Substitutions in an antibody Fv against a Desulfosporosinus DUF3846 domain-containing protein

The target is a DUF3846 domain-containing protein from Desulfosporosinus, modelled with this sequence: MRVLVREPINQPLQLKEIEGAFEDFQEIVGESIEIVPITDNIVCICNEKGESQELGRNFYDDRLGWIMGTCVFTAAKNSEFDSLTDQQIGYISEYIGFPVV

Starting Fv, numbered sequentially along each chain: VH: EVQLVQSGAEVKKPGASVKVSCKASGYSFGLVVFHWVRQAPGQGLEWIGGIIPFFRTIKYRQKFQGRVTMTADTSTSTVYMELSSLRSEDTAVYYCARTSLFPFLVDDPDDYDVWGQGTLVTVSS VL: DVQVTQSPSSLSASVGDRVTITCRSSQSIYSPTYGNLLSWYLHKPGKAPQLLIYEASNRASGVPDRFSGSGSGTDFTLTISSLQPEDFATYYCMQDYSYPLTFGQGTKVEIK

Structure prediction before any mutation:
């Protein structure tokens, strides 16, 4: 499935292909995982313990505050993760304010 | 339609442990939270903790930290709550609840928030 | 922790009455992304809690139109426009804005 990975601190978005198992997300974002809705069909997966592990700032969420460390953007529907569409990729690039590479 | 079925009533002595199961029929674990909530006699609802099985994320209310363990078995679609060092104050009906992480994730609105039938745990000396 | 406080703790009413229950959170639970993360539950003895309202104002599936939720930020209201015999129960608000999830102390609605 197509996802966008963003490392912290002014980095661009990276388009990647993953299988979407728990281990894929754990390897990218860390051991403790949190999920943040971006829209009604886009979510962000991030490290729950990013502040306590002093990971770098990625982007701001109005409920959770700063999302810390590397995060993964993916589509979600029907209680499952899905590949990002080209429209969703464009939305995320605009939302974060950085290009996709 | 999906249901949560909990294990049967239990009677325990102070100092013992209890493990309550909650089996989800007709669900994948997907993007959901399982919550455990109890009601002691004459009291309101009290959240104990929750687990997101896919992410293996677990949260406990602080007063239960150290006495409660929540686990999930994706192969059997069953979540468990174990409460140790039981006291008479732990006498309650224990509920599991399954809530989709977000309302827009469900196809059938009836599946957004589903509760088990409850499990009476009686702790008597 | 975010606390939610209900008022009143109990009330007596007759079939056909308009019933209003309030819930106040210790801090704002509003998010532009998530909305107002407050739910209302109905609970009868011997039965599981039943979700009535989510995100402060959305009726859950199968919930009659006489139930409505309103409010924003810290102040929320559940209204039952015309009380029916099956509505005599205890009502709880609950916030899921932040962990730990917290319930109000409950409001028992009794027949007069």
């Amino acid at each position: 499935m197509r996802v966008l990975v963003r490392e912290p601190i002014n980095q661009p978005l990276q388009l990647k292909e993953i299988e979407g198992a728990f281990e894929d997300f754990q390897e990218i974002v860390g051991e403790s995982i949190e999920i943040v809705p971006i829209t009604d069909n886009i979510v962000c997966i991030c490290n729950e313990k990013g502040e306590s592990q002093e990971l770098g700032r990625n982007f701001y969420d109005d409920r959770l505050g700063w999302i810390m460390g590397t995060c993964v953007f993916t589509a979600a529907k029907n209680s499952e993760f899905d590949s990002l569409t080209d429209q969703q990729i464009g939305y995320i690039s605009e939302y974060i304010g950085f290009p996709v590479v | 339609e999906v249901q949560l079925v909990q294990s049967g009533a239990e009677v325990k002595k102070p100092g013992a442990s209890v493990k309550v199961s909650c089996k989800a029929s007709g669900y994948s674990f997907g993007l959901v939270v399982f919550h455990w909530v109890r009601q002691a006699p004459g009291q309101g609802l009290e959240w104990i903790g929750g687990i997101i099985p896919f992410f293996r994320t677990i949260k406990y209310r602080q007063k239960f930290q150290g006495r409660v363990t929540m686990t999930a078995d994706t192969s059997t679609s069953t979540v468990y709550m174990e409460l140790s060092s039981l006291r008479s104050e732990d006498t309650a009906v224990y509920y599991c609840a399954r809530t989709s992480l977000f309302p827009f994730l469900v196809d059938d609105p009836d599946d957004y928030d589903v509760w088990g039938q409850g499990t009476l745990v009686t702790v008597s000396s | 922790d975010v606390q939610v406080t209900q008022s009143p703790s109990s009330l007596s009413a007759s079939v056909g009455d308009r019933v209003t229950i309030t819930c106040r959170s210790s801090q704002s639970i509003y998010s532009p992304t998530y909305g107002n993360l407050l739910s209302w539950y109905l609970h009868k003895p011997g039965k599981a809690p039943q979700l009535l309202i989510y995100e402060a104002s959305n009726r859950a599936s199968g919930v009659p139109d006489r139930f409505s939720g309103s409010g924003s930020g810290t102040d929320f209201t559940l209204t039952i426009s015309s009380l029916q015999p099956e509505d005599f129960a205890t009502y709880y608000c609950m916030q899921d804005y932040s962990y730990p999830l917290t319930f109000g102390q409950g409001t028992k609605v009794e027949i007069k």

All structures and binding effects are predicted rather than measured, and may be mistaken.

1. Heavy F54E + heavy D107E + light P32G is predicted to be strongly deleterious. In the starting design, heavy Phe54 of CDR-H2 rests against target Ala21, Phe22, Phe25 and Phe81, heavy Asp107 against target Asn78, and light Pro32 against target Asp62. The variant cannot be placed reliably, so its contacts are unknown. A carboxylate would probably be costly to bury among aromatic rings, although the three effects cannot be separated. The starting design remains the baseline.

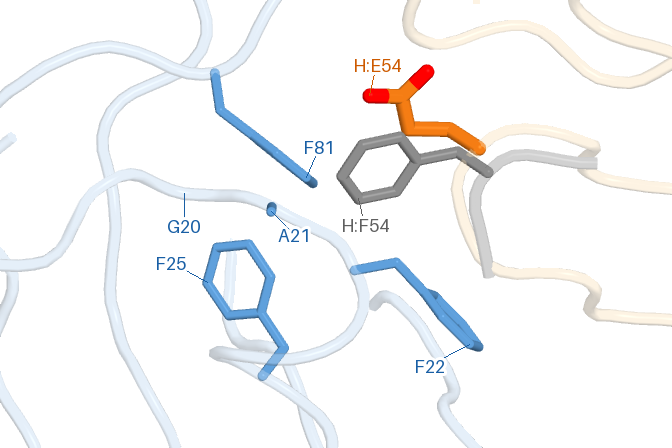
Heavy F54E beside target Ala21, Phe22, Phe25 and Phe81, with the old side chain in gray, the new one in orange and target residues in blue. Only one of the repeated predictions is pictured each time, with dashes for its possible hydrogen bonds; the text follows the consensus of the predictions, so the two can differ.

2. Heavy L101G + light Y97R is expected to be a much weaker binder and is set aside. In the baseline, heavy Leu101 of CDR-H3 grazes target Ile35, and light Tyr97 of CDR-L3 hydrogen-bonds through its backbone to target Arg63. No dependable model of the new complex emerges. Arginine may be repelled by target Arg63, and glycine may loosen CDR-H3.

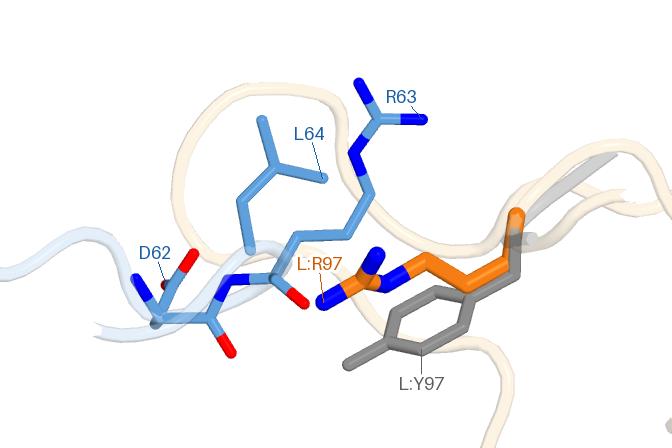
Light Y97R, laid onto the earlier pose, with target Asp62, Arg63 and Leu64.

3. Heavy G30Q + heavy L105F is predicted to boost binding. Heavy Gly30 of CDR-H1 only brushes target Ser79, whereas glutamine reaches target Glu80 and hydrogen-bonds to the backbone of target Phe81. In CDR-H3, heavy Phe105 keeps the leucine's contact with target Ala76 and its main-chain hydrogen bonds with target Asn78 and Ser79, while extending to target Asp40, Asn41 and Val43. Both larger side chains cover more surface, and either could account for the gain. This variant becomes the baseline.

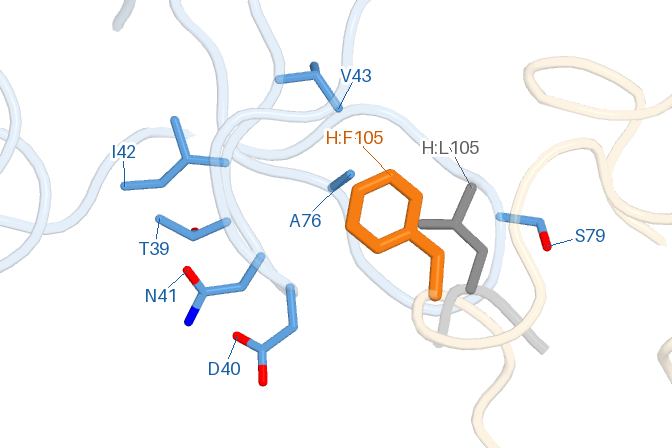
Heavy L105F with target Asp40, Asn41, Val43, Ala76 and Ser79.

4. Heavy F54I + heavy F102V + light T33S is predicted to be neutral, leaving the baseline unchanged. Of the ring's former partners, heavy Ile54 retains only target Phe81. Heavy residue 102 trades target Ile35 and Pro37 for Asp40 and Ala76. Light Ser33 hydrogen-bonds to target Asp62, where threonine only skimmed target Arg63 and Leu64. As the Fv shifts, heavy Leu31 gains nonpolar contacts, but heavy Arg56 loses its salt bridge to target Glu23 and heavy Phe105 its hold on target Val43 and Ser79. Gains and losses appear to cancel.

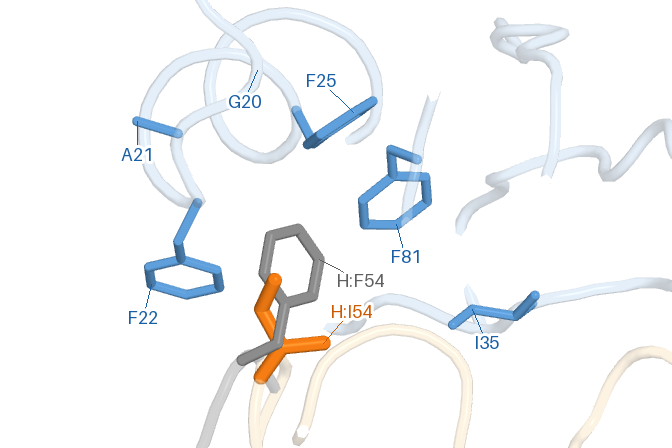
Heavy F54I with target Phe22, Phe25, Ile35 and Phe81.

5. For heavy V32I + heavy V106P + light G35L, the predicted effect is positive, and all three substitutions enter the baseline. Heavy Ile32 settles against target Ser79, which valine scarcely reached. Heavy Pro106 gives up a marginal contact with that serine, and light residue 35 has no persistent partner before or after. The Fv repositions, bringing heavy Leu31, Ile52 and Phe55 onto target Ala76, Ile35 and Phe25, respectively, while losing contacts that include the heavy Arg56 salt bridge. Better nonpolar packing, perhaps with a stiffer CDR-H3, is a plausible cause.

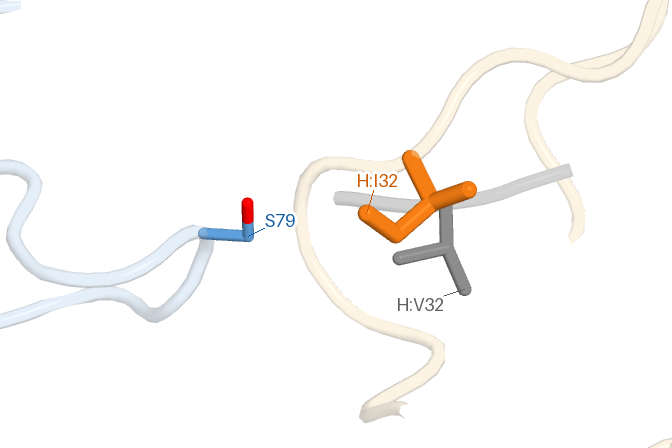
Heavy V32I with target Ser79.

6. Heavy I52W is disfavored by the calculation and is not kept. Both side chains at this CDR-H2 position touch target Ile35, but with tryptophan, nearby heavy Phe54 loses target Ala21. The bulky indole finds no new partner and may disturb the seating of the loop.

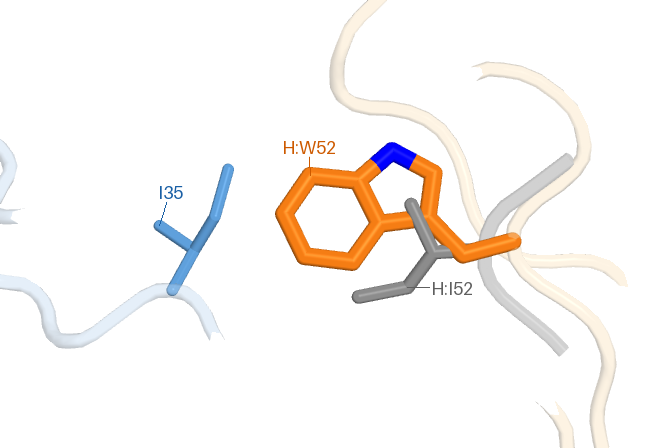
Heavy I52W with target Ile35.

7. Light P32K + light Y97Q is predicted to diminish binding, so the baseline stands. Light Lys32 lies against target Leu64 instead of Asp62, the proline's partner, and forms no salt bridge. Light Gln97 loses the tyrosine's packing and backbone hydrogen bond with target Arg63, and light Tyr34 loses its hydrogen bond to target Asp61. Together the substitutions seem to loosen the light chain's grip on this charged segment.

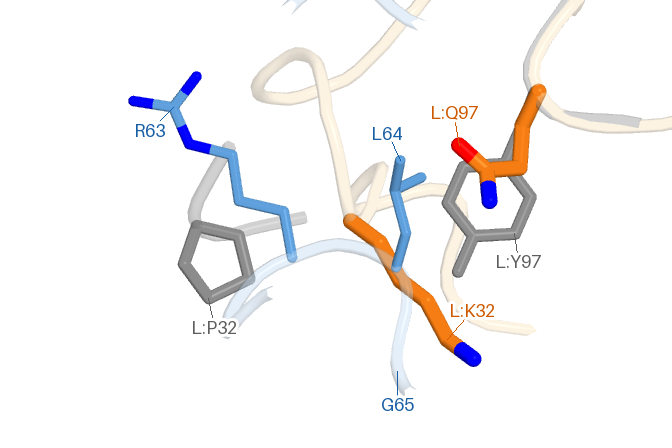
Light P32K + light Y97Q, with the old binder laid onto the new pose, near target Arg63, Leu64 and Gly65.

8. Heavy D107Q + light S31K has a strongly negative predicted effect and is discarded. Heavy Gln107 gains a hydrogen bond to the backbone of target Asp40, where aspartate had no stable contact. In CDR-L1, however, the hydrogen bond from light Ser31 to target Asp62 gives way to a lysine pressed against target Arg63. Light Tyr97 disengages from that arginine, and light Tyr34 loses its bond to target Asp61. Repulsion between positive charges is a likely contributor.

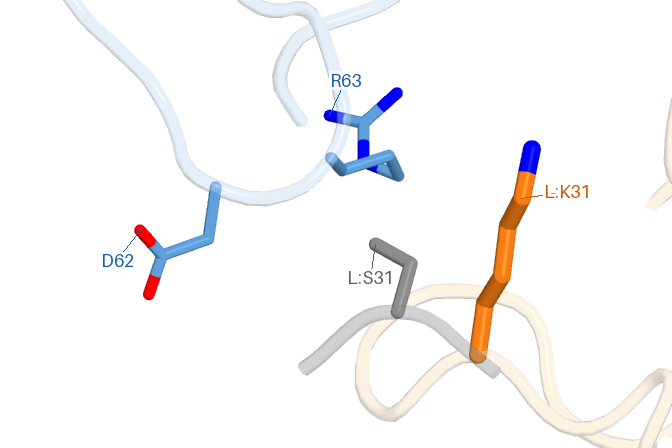
Light S31K with target Asp62 and Arg63.

9. Heavy T57N is expected to bind about as well as the baseline, which is retained. Asparagine preserves the threonine's hydrogen bond to the backbone of target Ile33 and adds another to target Glu34. Elsewhere, light Tyr34 loses its bond to target Asp61 and its contact with target Arg63, possibly offsetting the gain. Either small polar residue appears to suit this target strand.

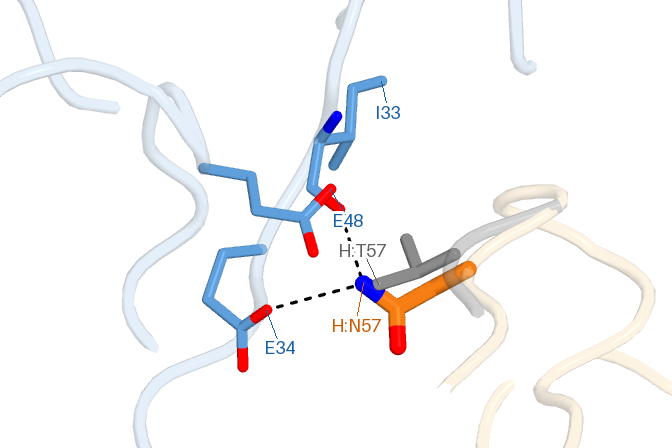
Heavy T57N with target Ile33, Glu34 and Glu48.

10. Heavy T57Y + heavy K59H + heavy D107L is predicted to be deleterious and is not adopted. Heavy Tyr57 keeps the bond to the target Ile33 backbone and adds packing there, while heavy Leu107 newly reaches target Ser79. Heavy His59, mostly uncharged at neutral pH, forfeits the lysine's salt bridges to target Glu34 and Glu48. A shift of the Fv restores the heavy Arg56 salt bridge but undoes the packing gained by heavy Leu31, Ile52 and Phe55 in variant 5. Either loss could underlie the decline.

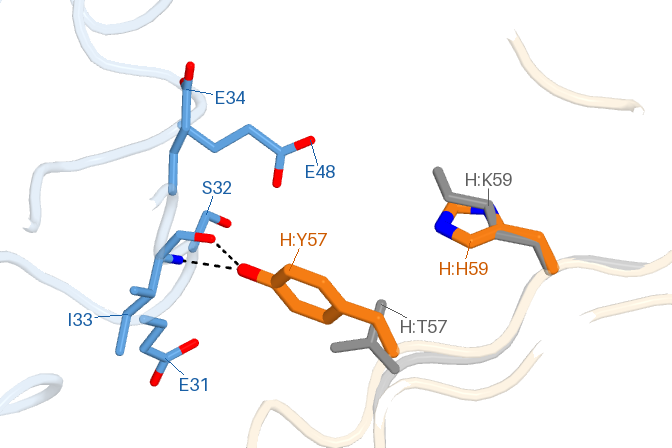
Heavy T57Y + heavy K59H, with the old binder laid onto the new pose, near target Ile33, Glu34 and Glu48.

11. With heavy Q30K + heavy F105L + light L37Y, the predicted effect is negligible, and the baseline stays. Heavy Lys30 still lies along target Glu80 and Phe81, though without the glutamine's hydrogen bond. Heavy Leu105 meets target Asp40, which phenylalanine now only grazes. Light Tyr37 turns a faint contact with target Arg63 into packing and a hydrogen bond, while light Tyr34 exchanges its bonds to target Pro37 and Asp61 for one to the target Thr39 backbone. Contacts seem to be redistributed with little net benefit.

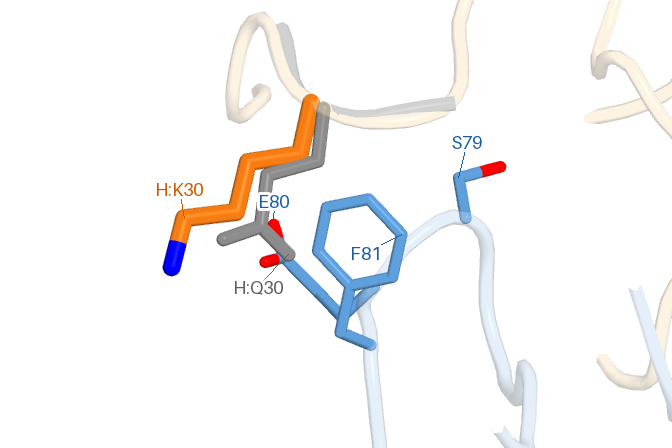
Heavy Q30K with target Ser79, Glu80 and Phe81.

12. Heavy Q30G + heavy D107E is strongly disfavored by the calculation and is dropped. Glycine removes the packing against target Glu80 and Phe81 and the hydrogen bond to the latter's backbone. Heavy Glu107, replacing an unengaged aspartate, merely skims target Lys77 and Asn78. Heavy Ser28, Leu31 and Ile52 also lose contacts. Together with variants 3 and 11, this suggests that heavy position 30 benefits from a long side chain. Heavy D107E also occurs in variant 1, however, and may share responsibility.

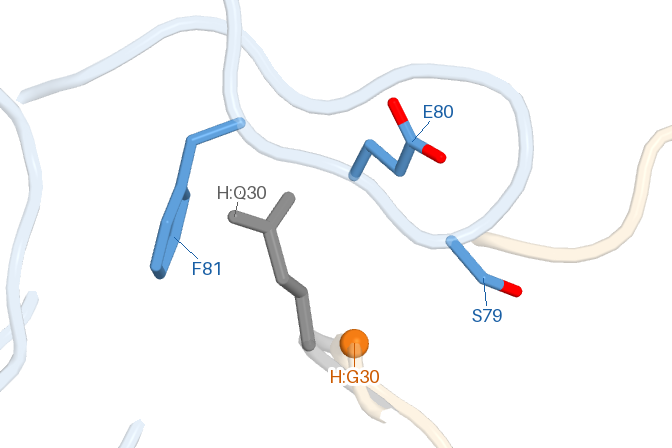
Heavy Q30G with target Ser79, Glu80 and Phe81.

13. Light Y34R + light Y97N is predicted to diminish binding sharply, and the baseline is kept. Light Tyr34 lies against target Pro37 and Arg63 and hydrogen-bonds to target Asp61 and the Pro37 backbone; arginine sustains none of this. Light Asn97 still touches target Arg63 but lacks the backbone hydrogen bond. Tyrosine's flat ring and hydroxyl probably suit this mixed surface better than another positive charge near target Arg63.

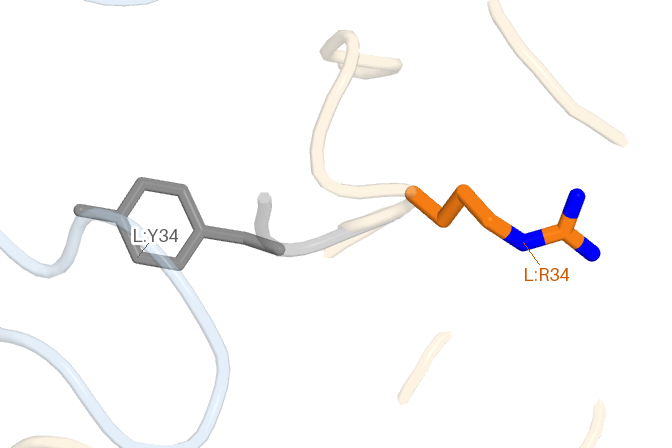
Light Y34R, with the old binder laid onto the new pose and no target residue close enough to be drawn.

14. Heavy I52L is predicted to be beneficial and is carried into the baseline. Leucine contacts target Ile35 just as isoleucine does, so the contacts do not explain the gain. Given the tryptophan result in variant 6, the site may prefer a medium-sized aliphatic residue, with leucine's more distant branch point fitting more comfortably.

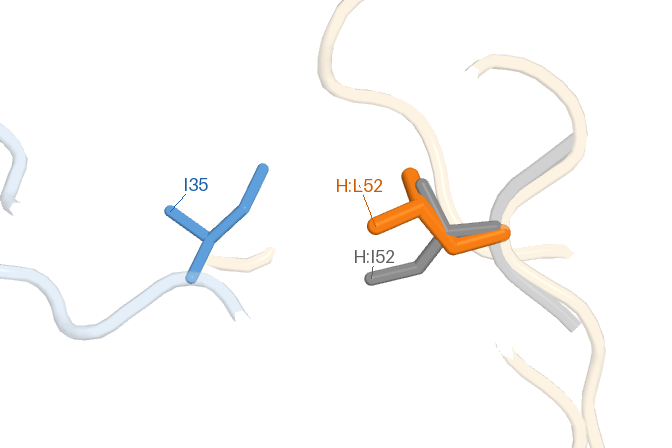
Heavy I52L with target Ile35.

15. Light S31N is expected to be a weaker binder and does not replace the baseline. Serine sits against target Asp62, whereas asparagine only brushes target Arg63. Light Thr33 abandons its hydrogen bonds with target Asp62 for contacts with target Ile38 and Thr39, and light Tyr34 loses its bond to the target Pro37 backbone. A new contact between heavy Phe104 and target Asp40 evidently does not compensate. In line with variant 8, a small residue here seems to keep CDR-L1 aligned.

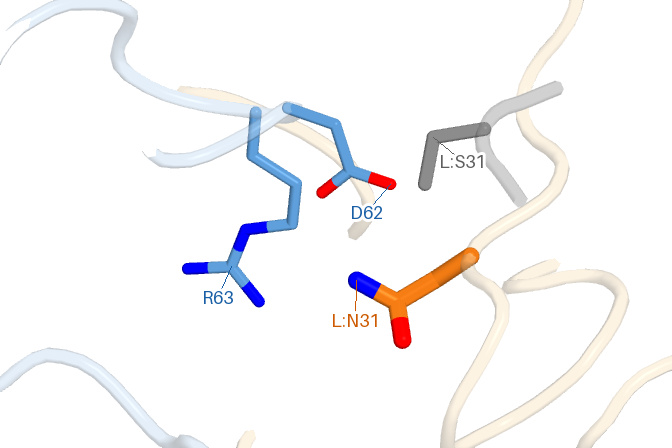
Light S31N with target Asp62 and Arg63.

16. Heavy S100G + heavy Y112K + light P32R is predicted to be neutral and is not carried forward. Neither heavy position engages the target steadily, before or after. Light Arg32 keeps the proline's contact with target Asp62, adds a backbone hydrogen bond to it, and both touches and hydrogen-bonds to target Tyr95. These gains may be balanced by the loss of hydrogen bonds from light Thr33 to target Asp62 and from light Tyr34 to target Pro37.

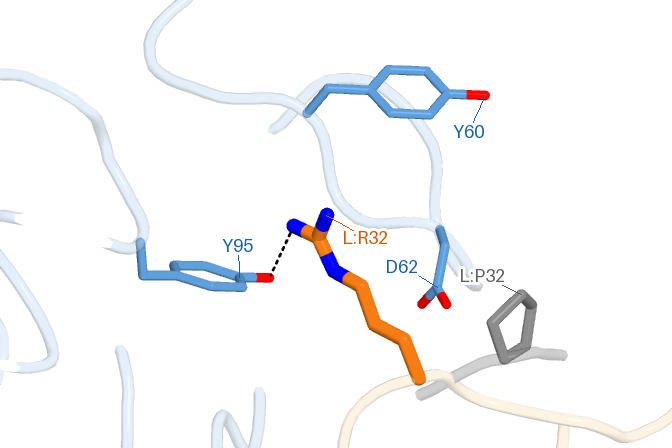
Light P32R with target Tyr60, Asp62 and Tyr95.

The best design is variant 14, which carries heavy G30Q + V32I + I52L + L105F + V106P and light G35L. It is expected to be a much stronger binder than the starting Fv, and its interface is modelled with moderate confidence.

Final sequence: VH: EVQLVQSGAEVKKPGASVKVSCKASGYSFQLIVFHWVRQAPGQGLEWIGGILPFFRTIKYRQKFQGRVTMTADTSTSTVYMELSSLRSEDTAVYYCARTSLFPFFPDDPDDYDVWGQGTLVTVSS VL: DVQVTQSPSSLSASVGDRVTITCRSSQSIYSPTYLNLLSWYLHKPGKAPQLLIYEASNRASGVPDRFSGSGSGTDFTLTISSLQPEDFATYYCMQDYSYPLTFGQGTKVEIK

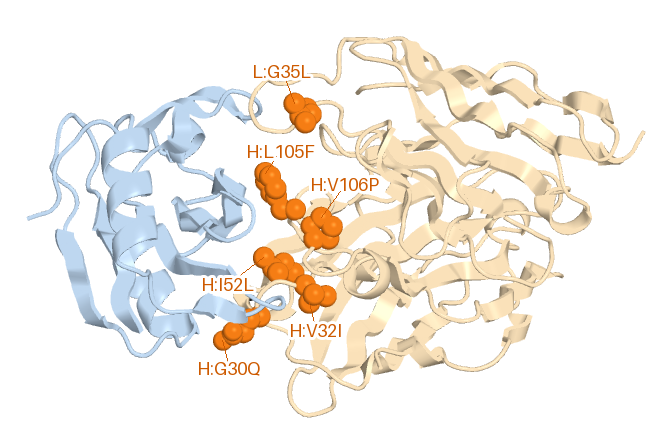
The whole final complex, with the target in pale blue, the binder in pale orange and side chains that differ from the start as orange spheres.

The predictions favor a nonpolar heavy-chain core with polar contacts around it. Heavy Phe54 and Phe55 cover target Phe22, Phe25 and Phe81, and leucine is the preferred residue of those tried at heavy position 52, against target Ile35. Hydrophobic heavy Leu101, Phe102 and Phe104 extend this surface across target Ile35, Pro37, Val43 and Ala76. Along target Ser79 to Phe81, the favored arrangement is a long side chain at heavy position 30, followed by aliphatic Leu31 and Ile32. Heavy position 57 accepts threonine or asparagine for bonding to the target backbone, and heavy Lys59 complements target Glu48.

On the light chain, the predictions favor a small Ser31, a hydrogen-bonding Thr33 and tyrosines at 34 and 97, gathered around target Asp61 to Arg63. Single substitutions argue against tryptophan at heavy 52 and asparagine at light 31. With less certainty, because the substitutions come in combinations, the predictions also disfavor an acid at heavy 54, glycine at heavy 30, replacement of heavy Lys59, heavy Asp107 or either light tyrosine, and positive charge at light 31, 34 or 97, beside target Arg63.